# Antibody Fv substitutions at the strand face of ribosomal protein uL30

The site on bacterial large ribosomal subunit protein uL30 poses a problem of mixed chemistry. Its strands expose valines and a leucine among lysine, arginine and glutamate side chains, so a binder has to cover nonpolar surface while leaving nearby charges access to water or to a partner. This series compares antibody Fv variants at that site. All structures are models, and every effect on binding is a prediction drawn from them, not a measurement.

Target sequence: MGKKVLVIKQIRSGIGRPEKHKRILKSLGFRKLNQVRVVDDVPEIRGQINKIPHLVEILEEKEVD

Starting Fv: VH: QVQLVQSGAEVKKPGASVKVSCKASGYTFTRYYINWMRQAPGQGLEWMGWIDAEDGKTTYADKFQGRVTFTLDTSISTAYMELSRLRSDDTAVYYCARGLSRYPEIGLHYWGQGTLVTVSS VL: DVVMTQSPLSLPVTLGQPASISCRSSQSLLEGDNDNFLHWYLQKPGQSPQLLIYLNHLRRSGVPDRFSGSGSGTDFTLKISRVEAEDVGVYYCMQSFELPYTFGQGTKLEIK

A model of the two together, with the target as the first chain:
Amino acid sequence: MGKKVLVIKQIRSGIGRPEKHKRILKSLGFRKLNQVRVVDDVPEIRGQINKIPHLVEILEEKEVD
Amino acid sequence: QVQLVQSGAEVKKPGASVKVSCKASGYTFTRYYINWMRQAPGQGLEWMGWIDAEDGKTTYADKFQGRVTFTLDTSISTAYMELSRLRSDDTAVYYCARGLSRYPEIGLHYWGQGTLVTVSS
Amino acid sequence: DVVMTQSPLSLPVTLGQPASISCRSSQSLLEGDNDNFLHWYLQKPGQSPQLLIYLNHLRRSGVPDRFSGSGSGTDFTLKISRVEAEDVGVYYCMQSFELPYTFGQGTKLEIK
């Protein structure tokens, strides 16, 4: 049974956004616009992504061996 | 289902131009960049650049700057690559391709079948 | 430009045996702690390239699990745990870390 991951992308800048949204971007490991990250697919991470659906897009959901 | 279908093979003389088409289907054409690559016979792949299908903005690899032009006809979901002042070393198979996201930063997931351009005197 | 160097350039393999293909980049392709912008393609005879592995370790849907990617930073390996006849072709690594995107020279895998 493999580990579940999400391939996520910052699709909009955090500039001019609420500080809470900027902190979520940082906690997901984003450093810049258009950055792609592979993160664990766990409820905590999905909860953070769901708070900023206008800034972050899920490109793919995968299971890794 | 995503498809990229390219125009047929071309034979050209040195100094001429060629225009290769890439017709897209199975997705919203304007949401993704179209990338262009080429592959000389027996050689590896070379990225030529891309065009944003939404606004037509282009980026060309420096090697091709000044000789290549990417264009679109969004009414028929088609991208074009035109290469001018052809030389014999431009003989290659030319490919269009699309990524999974707007940009191909996570790889080129969909490729056209390729278009052979032969440049000979 | 980022130079991608593959080895070997030719790889004869016995059916059912493992194979490894190396790809080295002239600069790191690593973003943050774990995201390597390195992808692997297979071009079967007479066909367009097809994506096998992206971000070094994610298999494209439909790619058999005998294919895997490993390595990080500047040194990457594509592994085939048991080579099958359908695996014949030329393998390319590609970096998408910075423009222009660049490919390795290719590794031709053939059955001996």

Numbering is sequential along each chain. At the start, heavy-chain CDR-H3 meets target Lys9, Val36, Leu59 and Glu60. Light-chain CDR-L1 lies along target Gln35 to Val38, and CDR-L2 reaches target Lys62 and Asp65. Each variant is built on and compared with the reference, the best design so far.

## Light-chain H57F

Predicted affinity rises sharply with light-chain H57F. The CDR-L2 histidine only grazes target Val38, whereas phenylalanine packs against both Val38 and Val64. A nonpolar ring probably suits these valines better than the polar imidazole, which is costlier to remove from water. This variant becomes the reference.

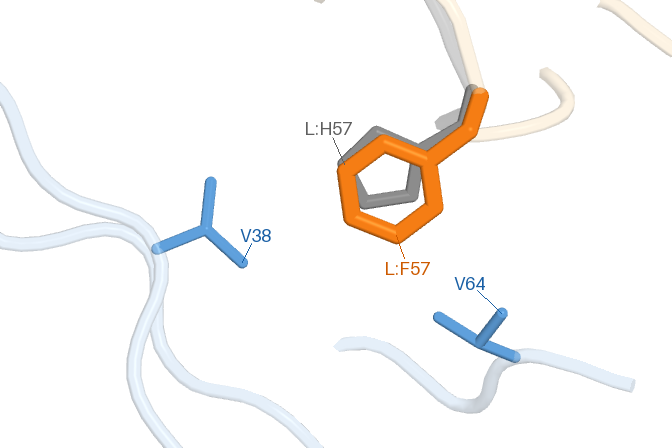
Light-chain H57F beside target Val38 and Val64, with the old side chain gray, the new one orange and target residues blue. Here and below, any dashes link polar atoms that lie close in one sampled model; the text goes by what most predictions agree on, which may be fewer bonds.

## Light-chain D35T + F37S

Light-chain D35T + F37S leaves predicted affinity about level. Threonine replaces the aspartate's salt bridge to target Arg37 with a hydrogen bond, keeping the packing there and the bond to the Val38 backbone. Serine gives up the phenylalanine's contact with target Val36.

Elsewhere, light-chain Leu55 picks up target Val36 and heavy-chain Tyr103 reaches target Ile11. Light-chain Asp33 switches its salt bridge from target Arg31 to Arg37, while light-chain Glu31 loses its bridge to target Lys32. Gains and losses appear to cancel, and the reference stays.

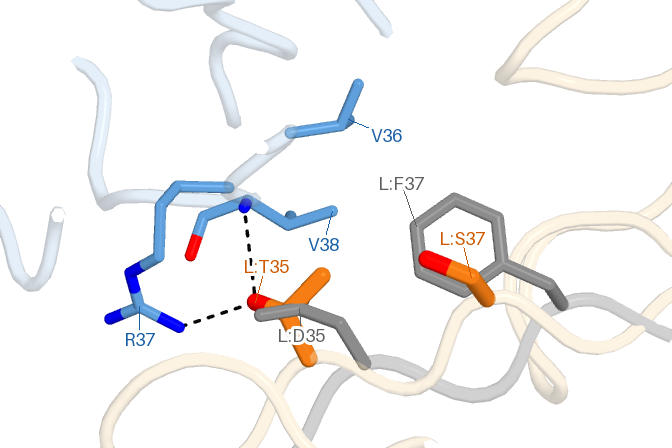
Light-chain D35T + F37S with target Val36, Arg37 and Val38.

## Light-chain F57I + R59S

Light-chain F57I + R59S is computed to be strongly unfavorable. Isoleucine does not maintain the ring's contacts with target Val38 and Val64, suggesting that reach and shape matter as well as hydrophobicity. Serine keeps the backbone hydrogen bond to target Lys62 but loses the salt bridge to Asp65. Either loss could contribute, and neither substitution is kept.

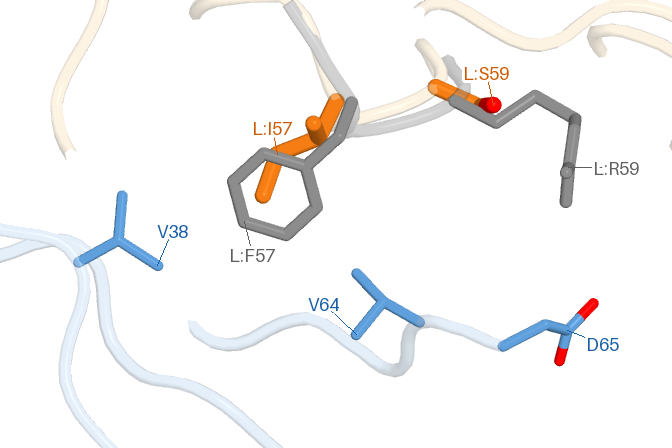
Light-chain F57I + R59S with target Val38, Val64 and Asp65.

## Heavy-chain E105A

With heavy-chain E105A, predicted affinity falls. The glutamate forms a salt bridge with target Lys9 and rests against Val36, and alanine does neither. Heavy-chain Ile106 gains contact with target Val36, and light-chain Tyr54 and Leu58 with target Lys62, but this packing apparently cannot replace the charge pair. The reference keeps its glutamate.

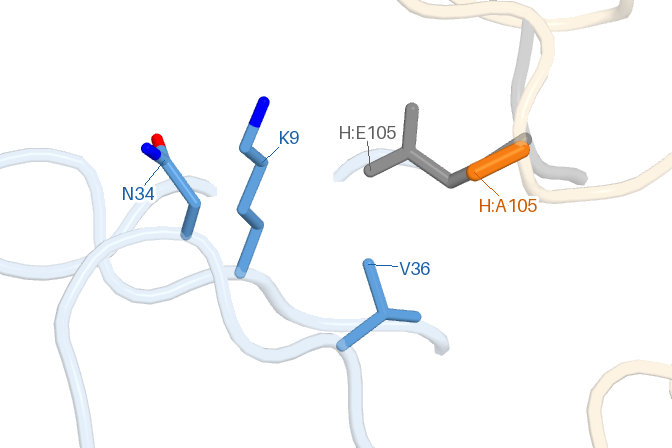
Heavy-chain E105A with target Lys9, Asn34 and Val36.

## Heavy-chain Y103K + light-chain R59N

Predicted affinity falls steeply for heavy-chain Y103K + light-chain R59N. The tyrosine lies against target Lys9 and Leu59, while its replacement only brushes Lys9 and brings a like charge near it. Asparagine preserves the backbone bond to target Lys62 but not the salt bridge to Asp65. Light-chain Asp33 also loses target Arg31, although light-chain Leu58 gains packing on target Lys62. The cost cannot be divided between the substitutions, and both are dropped.

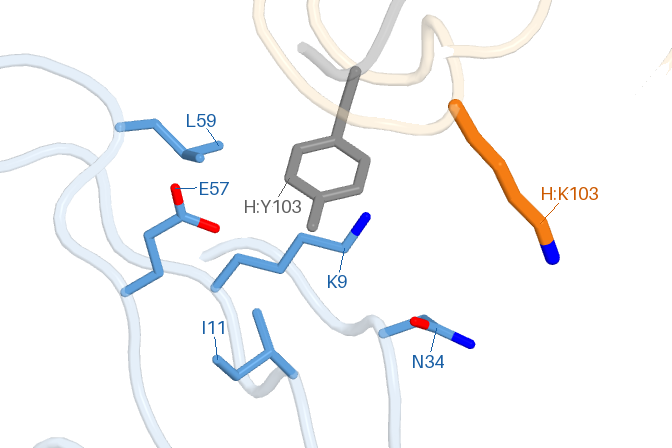
Heavy-chain Y103K among target residues including Lys9, Glu57 and Leu59.

## Light-chain F37L + S61D

Light-chain F37L + S61D is computed to be favorable. Aspartate turns the serine's marginal contact with target Lys62 into a salt bridge. Leucine lets go of target Val36, but heavy-chain Ile106 now packs there, and light-chain Glu31 bonds to that valine's backbone while losing its bridge to target Lys32. The new charge pair is a plausible source of the gain, though this variant does not isolate it. Both substitutions enter the reference.

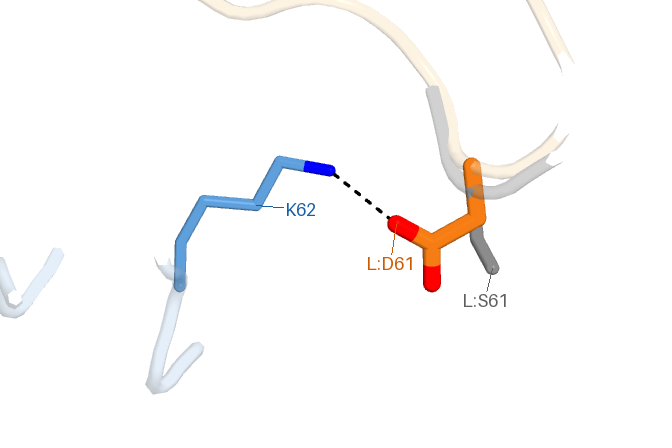
Light-chain S61D with target Lys62.

## Heavy-chain S101Q + light-chain L58V

Heavy-chain S101Q + light-chain L58V brings a large fall in predicted affinity. In the reference, the serine sits against target Leu59, and the leucine lightly skirts target Val5, Val7, Val38, Lys62 and Val64. The variant cannot be placed reliably on the target, so no new contacts are available to explain the result. The reference is unchanged.

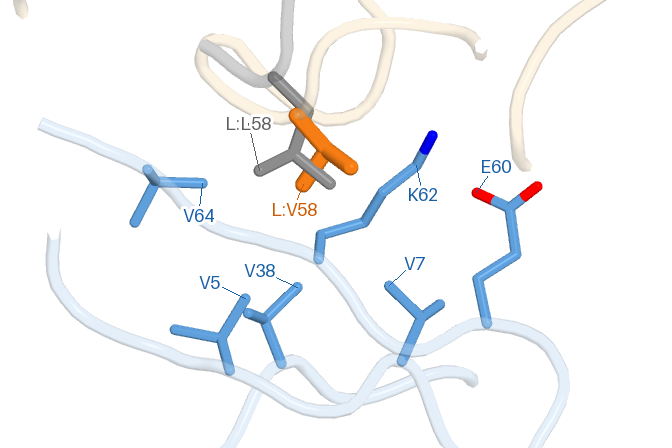
Light-chain L58V with target Val5, Val7, Val38, Glu60, Lys62 and Val64.

## Light-chain D33P

Predicted affinity is essentially unchanged by light-chain D33P. The salt bridge to target Arg31 disappears, proline packs against target Arg37, and light-chain Glu31 regains its bridge to target Lys32. This looks like an even exchange, and the reference retains aspartate.

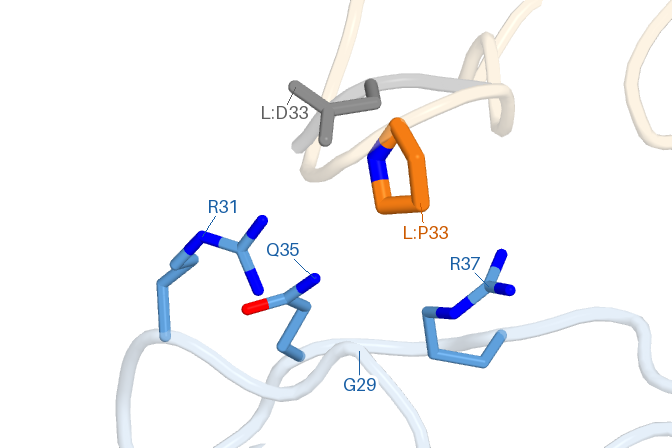
Light-chain D33P with target Gly29, Arg31, Gln35 and Arg37.

## Light-chain D35W + Y54K

The computed effect of light-chain D35W + Y54K is very unfavorable. In the reference, the aspartate engages target Arg37 and the Val38 backbone, while the framework tyrosine hydrogen-bonds to target Glu60 and lies against Glu60 and Lys62. Tryptophan may be too bulky, and lysine lacks the tyrosine's flat ring, but with no trustworthy model of the complex these remain conjectures. The pair is set aside.

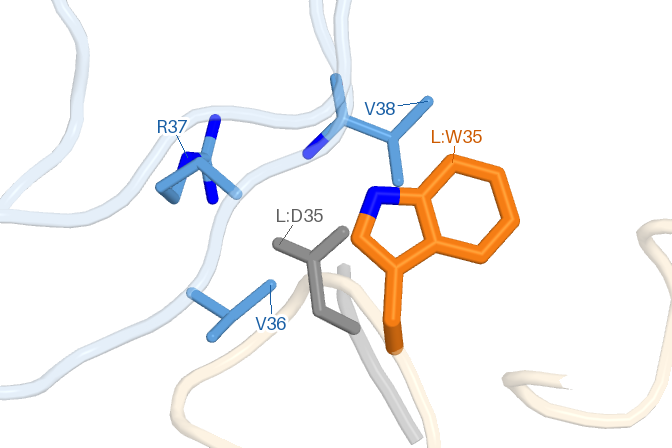
Light-chain D35W with target Val36, Arg37 and Val38.

## Heavy-chain S101W + light-chain D33Y

For heavy-chain S101W + light-chain D33Y, predicted affinity falls a long way. Tryptophan keeps the serine's contact with target Leu59, adds a hydrogen bond to its backbone and reaches Glu60. However, tyrosine forfeits the salt bridge to target Arg31, heavy-chain Ile106 leaves target Leu59, and light-chain Leu55 leaves target Val7.

Since D33P loses the same bridge at little predicted cost, disruption of neighboring packing by the larger rings seems the likelier explanation. Added contacts at one residue need not improve the whole interface, and the reference stands.

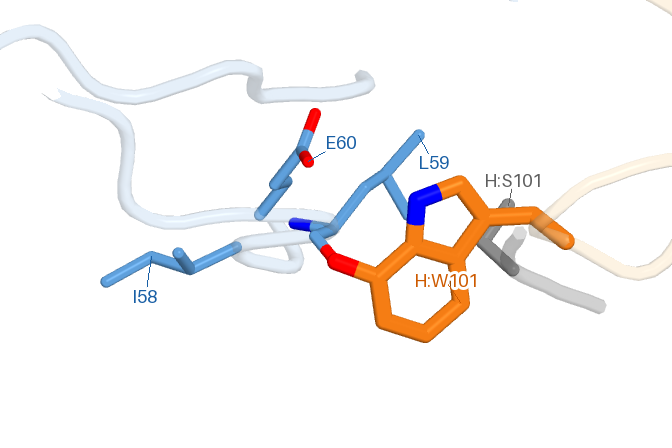
Heavy-chain S101W with target Ile58, Leu59 and Glu60.

## Heavy-chain Y103Q + light-chain E31L

Heavy-chain Y103Q + light-chain E31L is computed to be unfavorable. Glutamine makes no lasting contact where tyrosine covers target Lys9 and Leu59. Leucine still meets target Gln35, but the hydrogen bond to the Val36 backbone is gone. Both losses may count, and neither substitution carries forward.

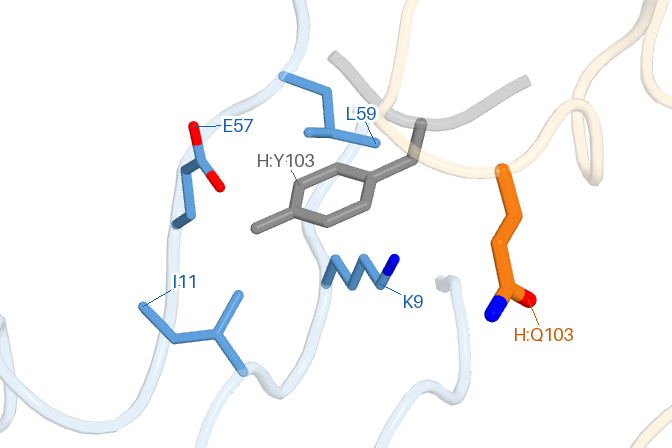
Heavy-chain Y103Q with target Lys9, Ile11, Glu57 and Leu59.

## Heavy-chain S101D + light-chain D61S

Predicted affinity falls sharply with heavy-chain S101D + light-chain D61S. The first puts a charge where serine touches nonpolar target Leu59, and the second removes the carboxylate paired with target Lys62. Both are plausible liabilities, but the variant's binding geometry is too uncertain to confirm either. The reference remains in place.

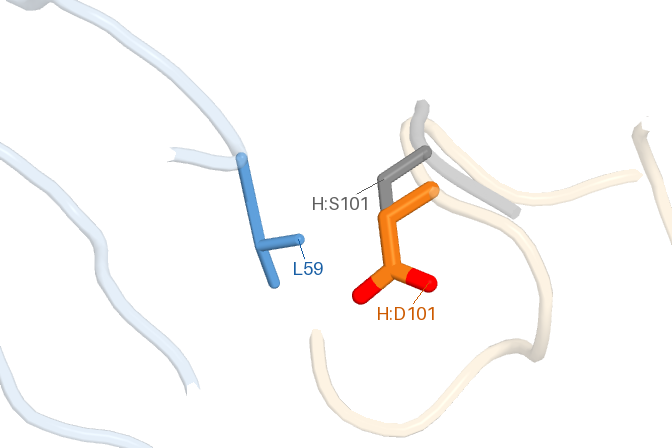
Heavy-chain S101D near target Leu59, with the variant laid onto the earlier design's pose.

## Heavy-chain S101T + light-chain D35V

With heavy-chain S101T + light-chain D35V, predicted affinity rises. Threonine keeps the contact with target Leu59 while adding only a methyl group. Valine surrenders the salt bridge to target Arg37 and the bond to the Val38 backbone, but packs against both residues.

Its neighbors also gather around target Arg37: light-chain Gly32 adds a backbone hydrogen bond, Asp33 a salt bridge and Asn34 packing. The loop as a whole may hold the arginine better, although threonine could share the credit. This variant becomes the reference.

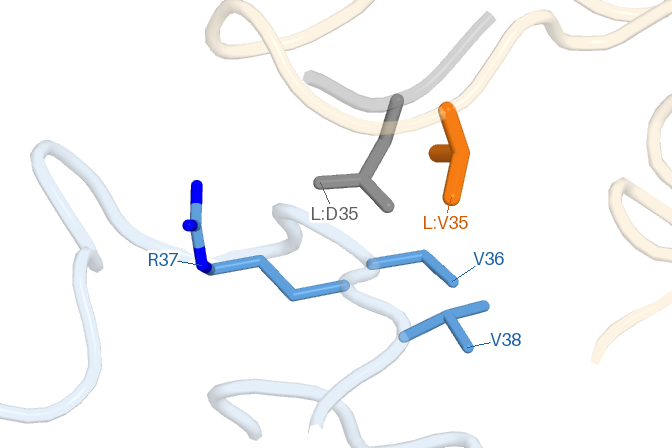
Light-chain D35V with target Val36, Arg37 and Val38.

## Heavy-chain Y103E

Heavy-chain Y103E is computed to be unfavorable. In the current reference, tyrosine packs against target Lys9 and Leu59 and hydrogen-bonds to Glu57. Glutamate holds none of these contacts, despite a charge that could complement the lysine. This isolated change supports a role for the ring and its hydroxyl, consistent with the lysine and glutamine variants. Tyrosine stays.

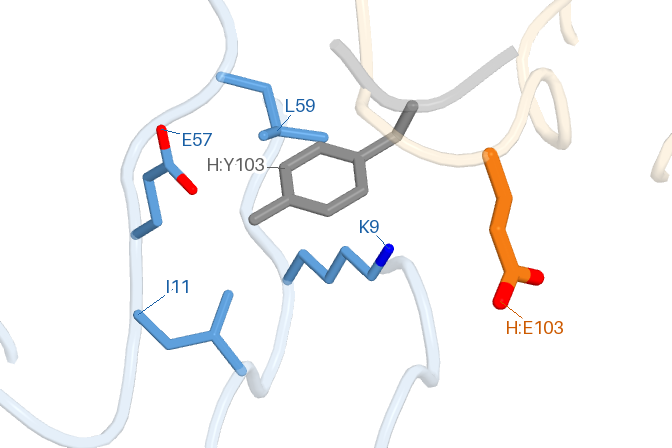
Heavy-chain Y103E with target Lys9, Ile11, Glu57 and Leu59.

## Light-chain R60V

Light-chain R60V is computed to be roughly neutral. Arginine and valine alike make only glancing contact with target Lys62, which suggests that this side chain is peripheral. Heavy-chain Tyr103 gains packing on target Glu57 without evident benefit, and the substitution is not adopted.

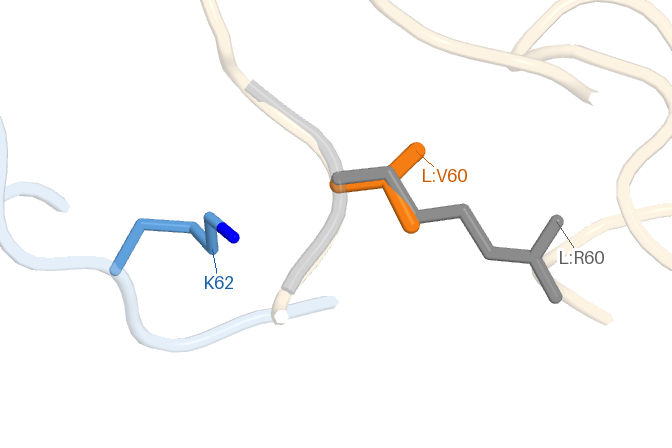
Light-chain R60V with target Lys62.

## Light-chain L58N + R59Q

Predicted affinity falls heavily with light-chain L58N + R59Q. The reference leucine sits loosely by target Val7, Glu60, Lys62 and Val64, and the arginine pairs with target Asp65. Neutral amides remove both nonpolar surface and positive charge, which may explain the result, but the model yields no dependable arrangement to inspect. The reference is retained.

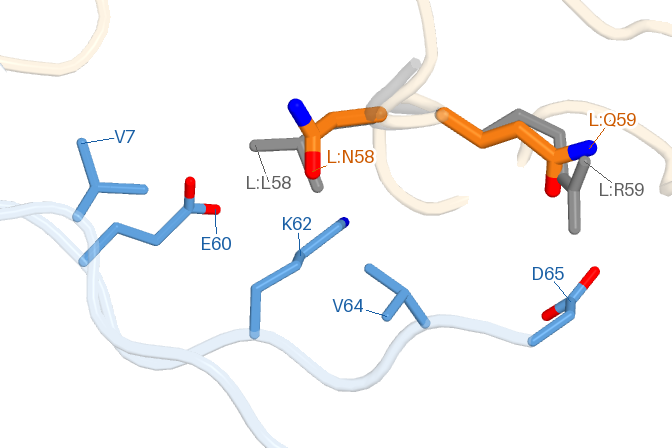
Light-chain L58N + R59Q laid onto the earlier design's pose, with target Val7, Glu60, Lys62, Val64 and Asp65.

## Heavy-chain S101T + light-chain D35V + F37L + H57F + S61D

The best design of the series combines these substitutions. Its predicted affinity is far above that of the starting Fv, and its interface is modeled with confidence.

Final Fv: VH: QVQLVQSGAEVKKPGASVKVSCKASGYTFTRYYINWMRQAPGQGLEWMGWIDAEDGKTTYADKFQGRVTFTLDTSISTAYMELSRLRSDDTAVYYCARGLTRYPEIGLHYWGQGTLVTVSS VL: DVVMTQSPLSLPVTLGQPASISCRSSQSLLEGDNVNLLHWYLQKPGQSPQLLIYLNFLRRDGVPDRFSGSGSGTDFTLKISRVEAEDVGVYYCMQSFELPYTFGQGTKLEIK

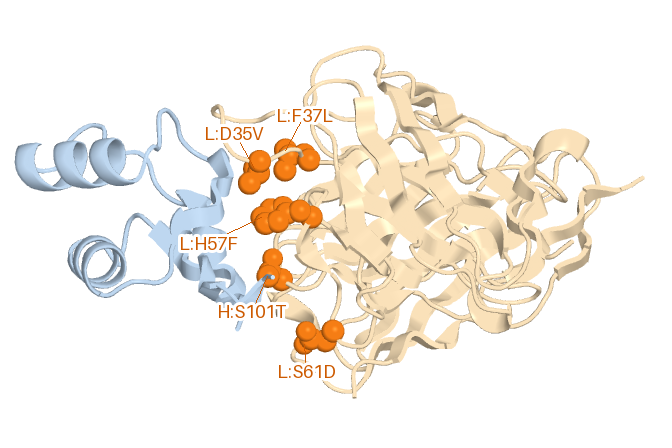
The whole final complex, with the target pale blue, the binder pale orange and side chains that differ from the start as orange spheres.

## What this target wants from a binder

The predictions favor well-fitted nonpolar contacts on the strands, bordered by complementary charges. Single substitutions give the clearest support to light-chain Phe57 against target Val38, heavy-chain Tyr103 across target Lys9, Leu59 and Glu57, and heavy-chain Glu105 paired with target Lys9.

Paired substitutions suggest an arginine at light-chain position 59 for target Asp65 and an aspartate at light-chain position 61 for target Lys62. They also point to small, neutral serine or threonine at heavy-chain position 101, and a compact residue such as valine at light-chain position 35, with the surrounding loop engaging target Arg37. Heavy-chain Leu100 and Ile106 and light-chain Tyr54 complete the modeled cover of target Val36, Leu59 and Glu60.

The predictions disfavor removing the aromatic rings at light-chain position 57 and heavy-chain position 103, or the charged partners of target Lys9, Lys62 and Asp65. With less certainty, because these changes never appear alone, they also argue against bulk or charge at heavy-chain position 101, tryptophan at light-chain position 35, and replacing light-chain Tyr54 or Leu58.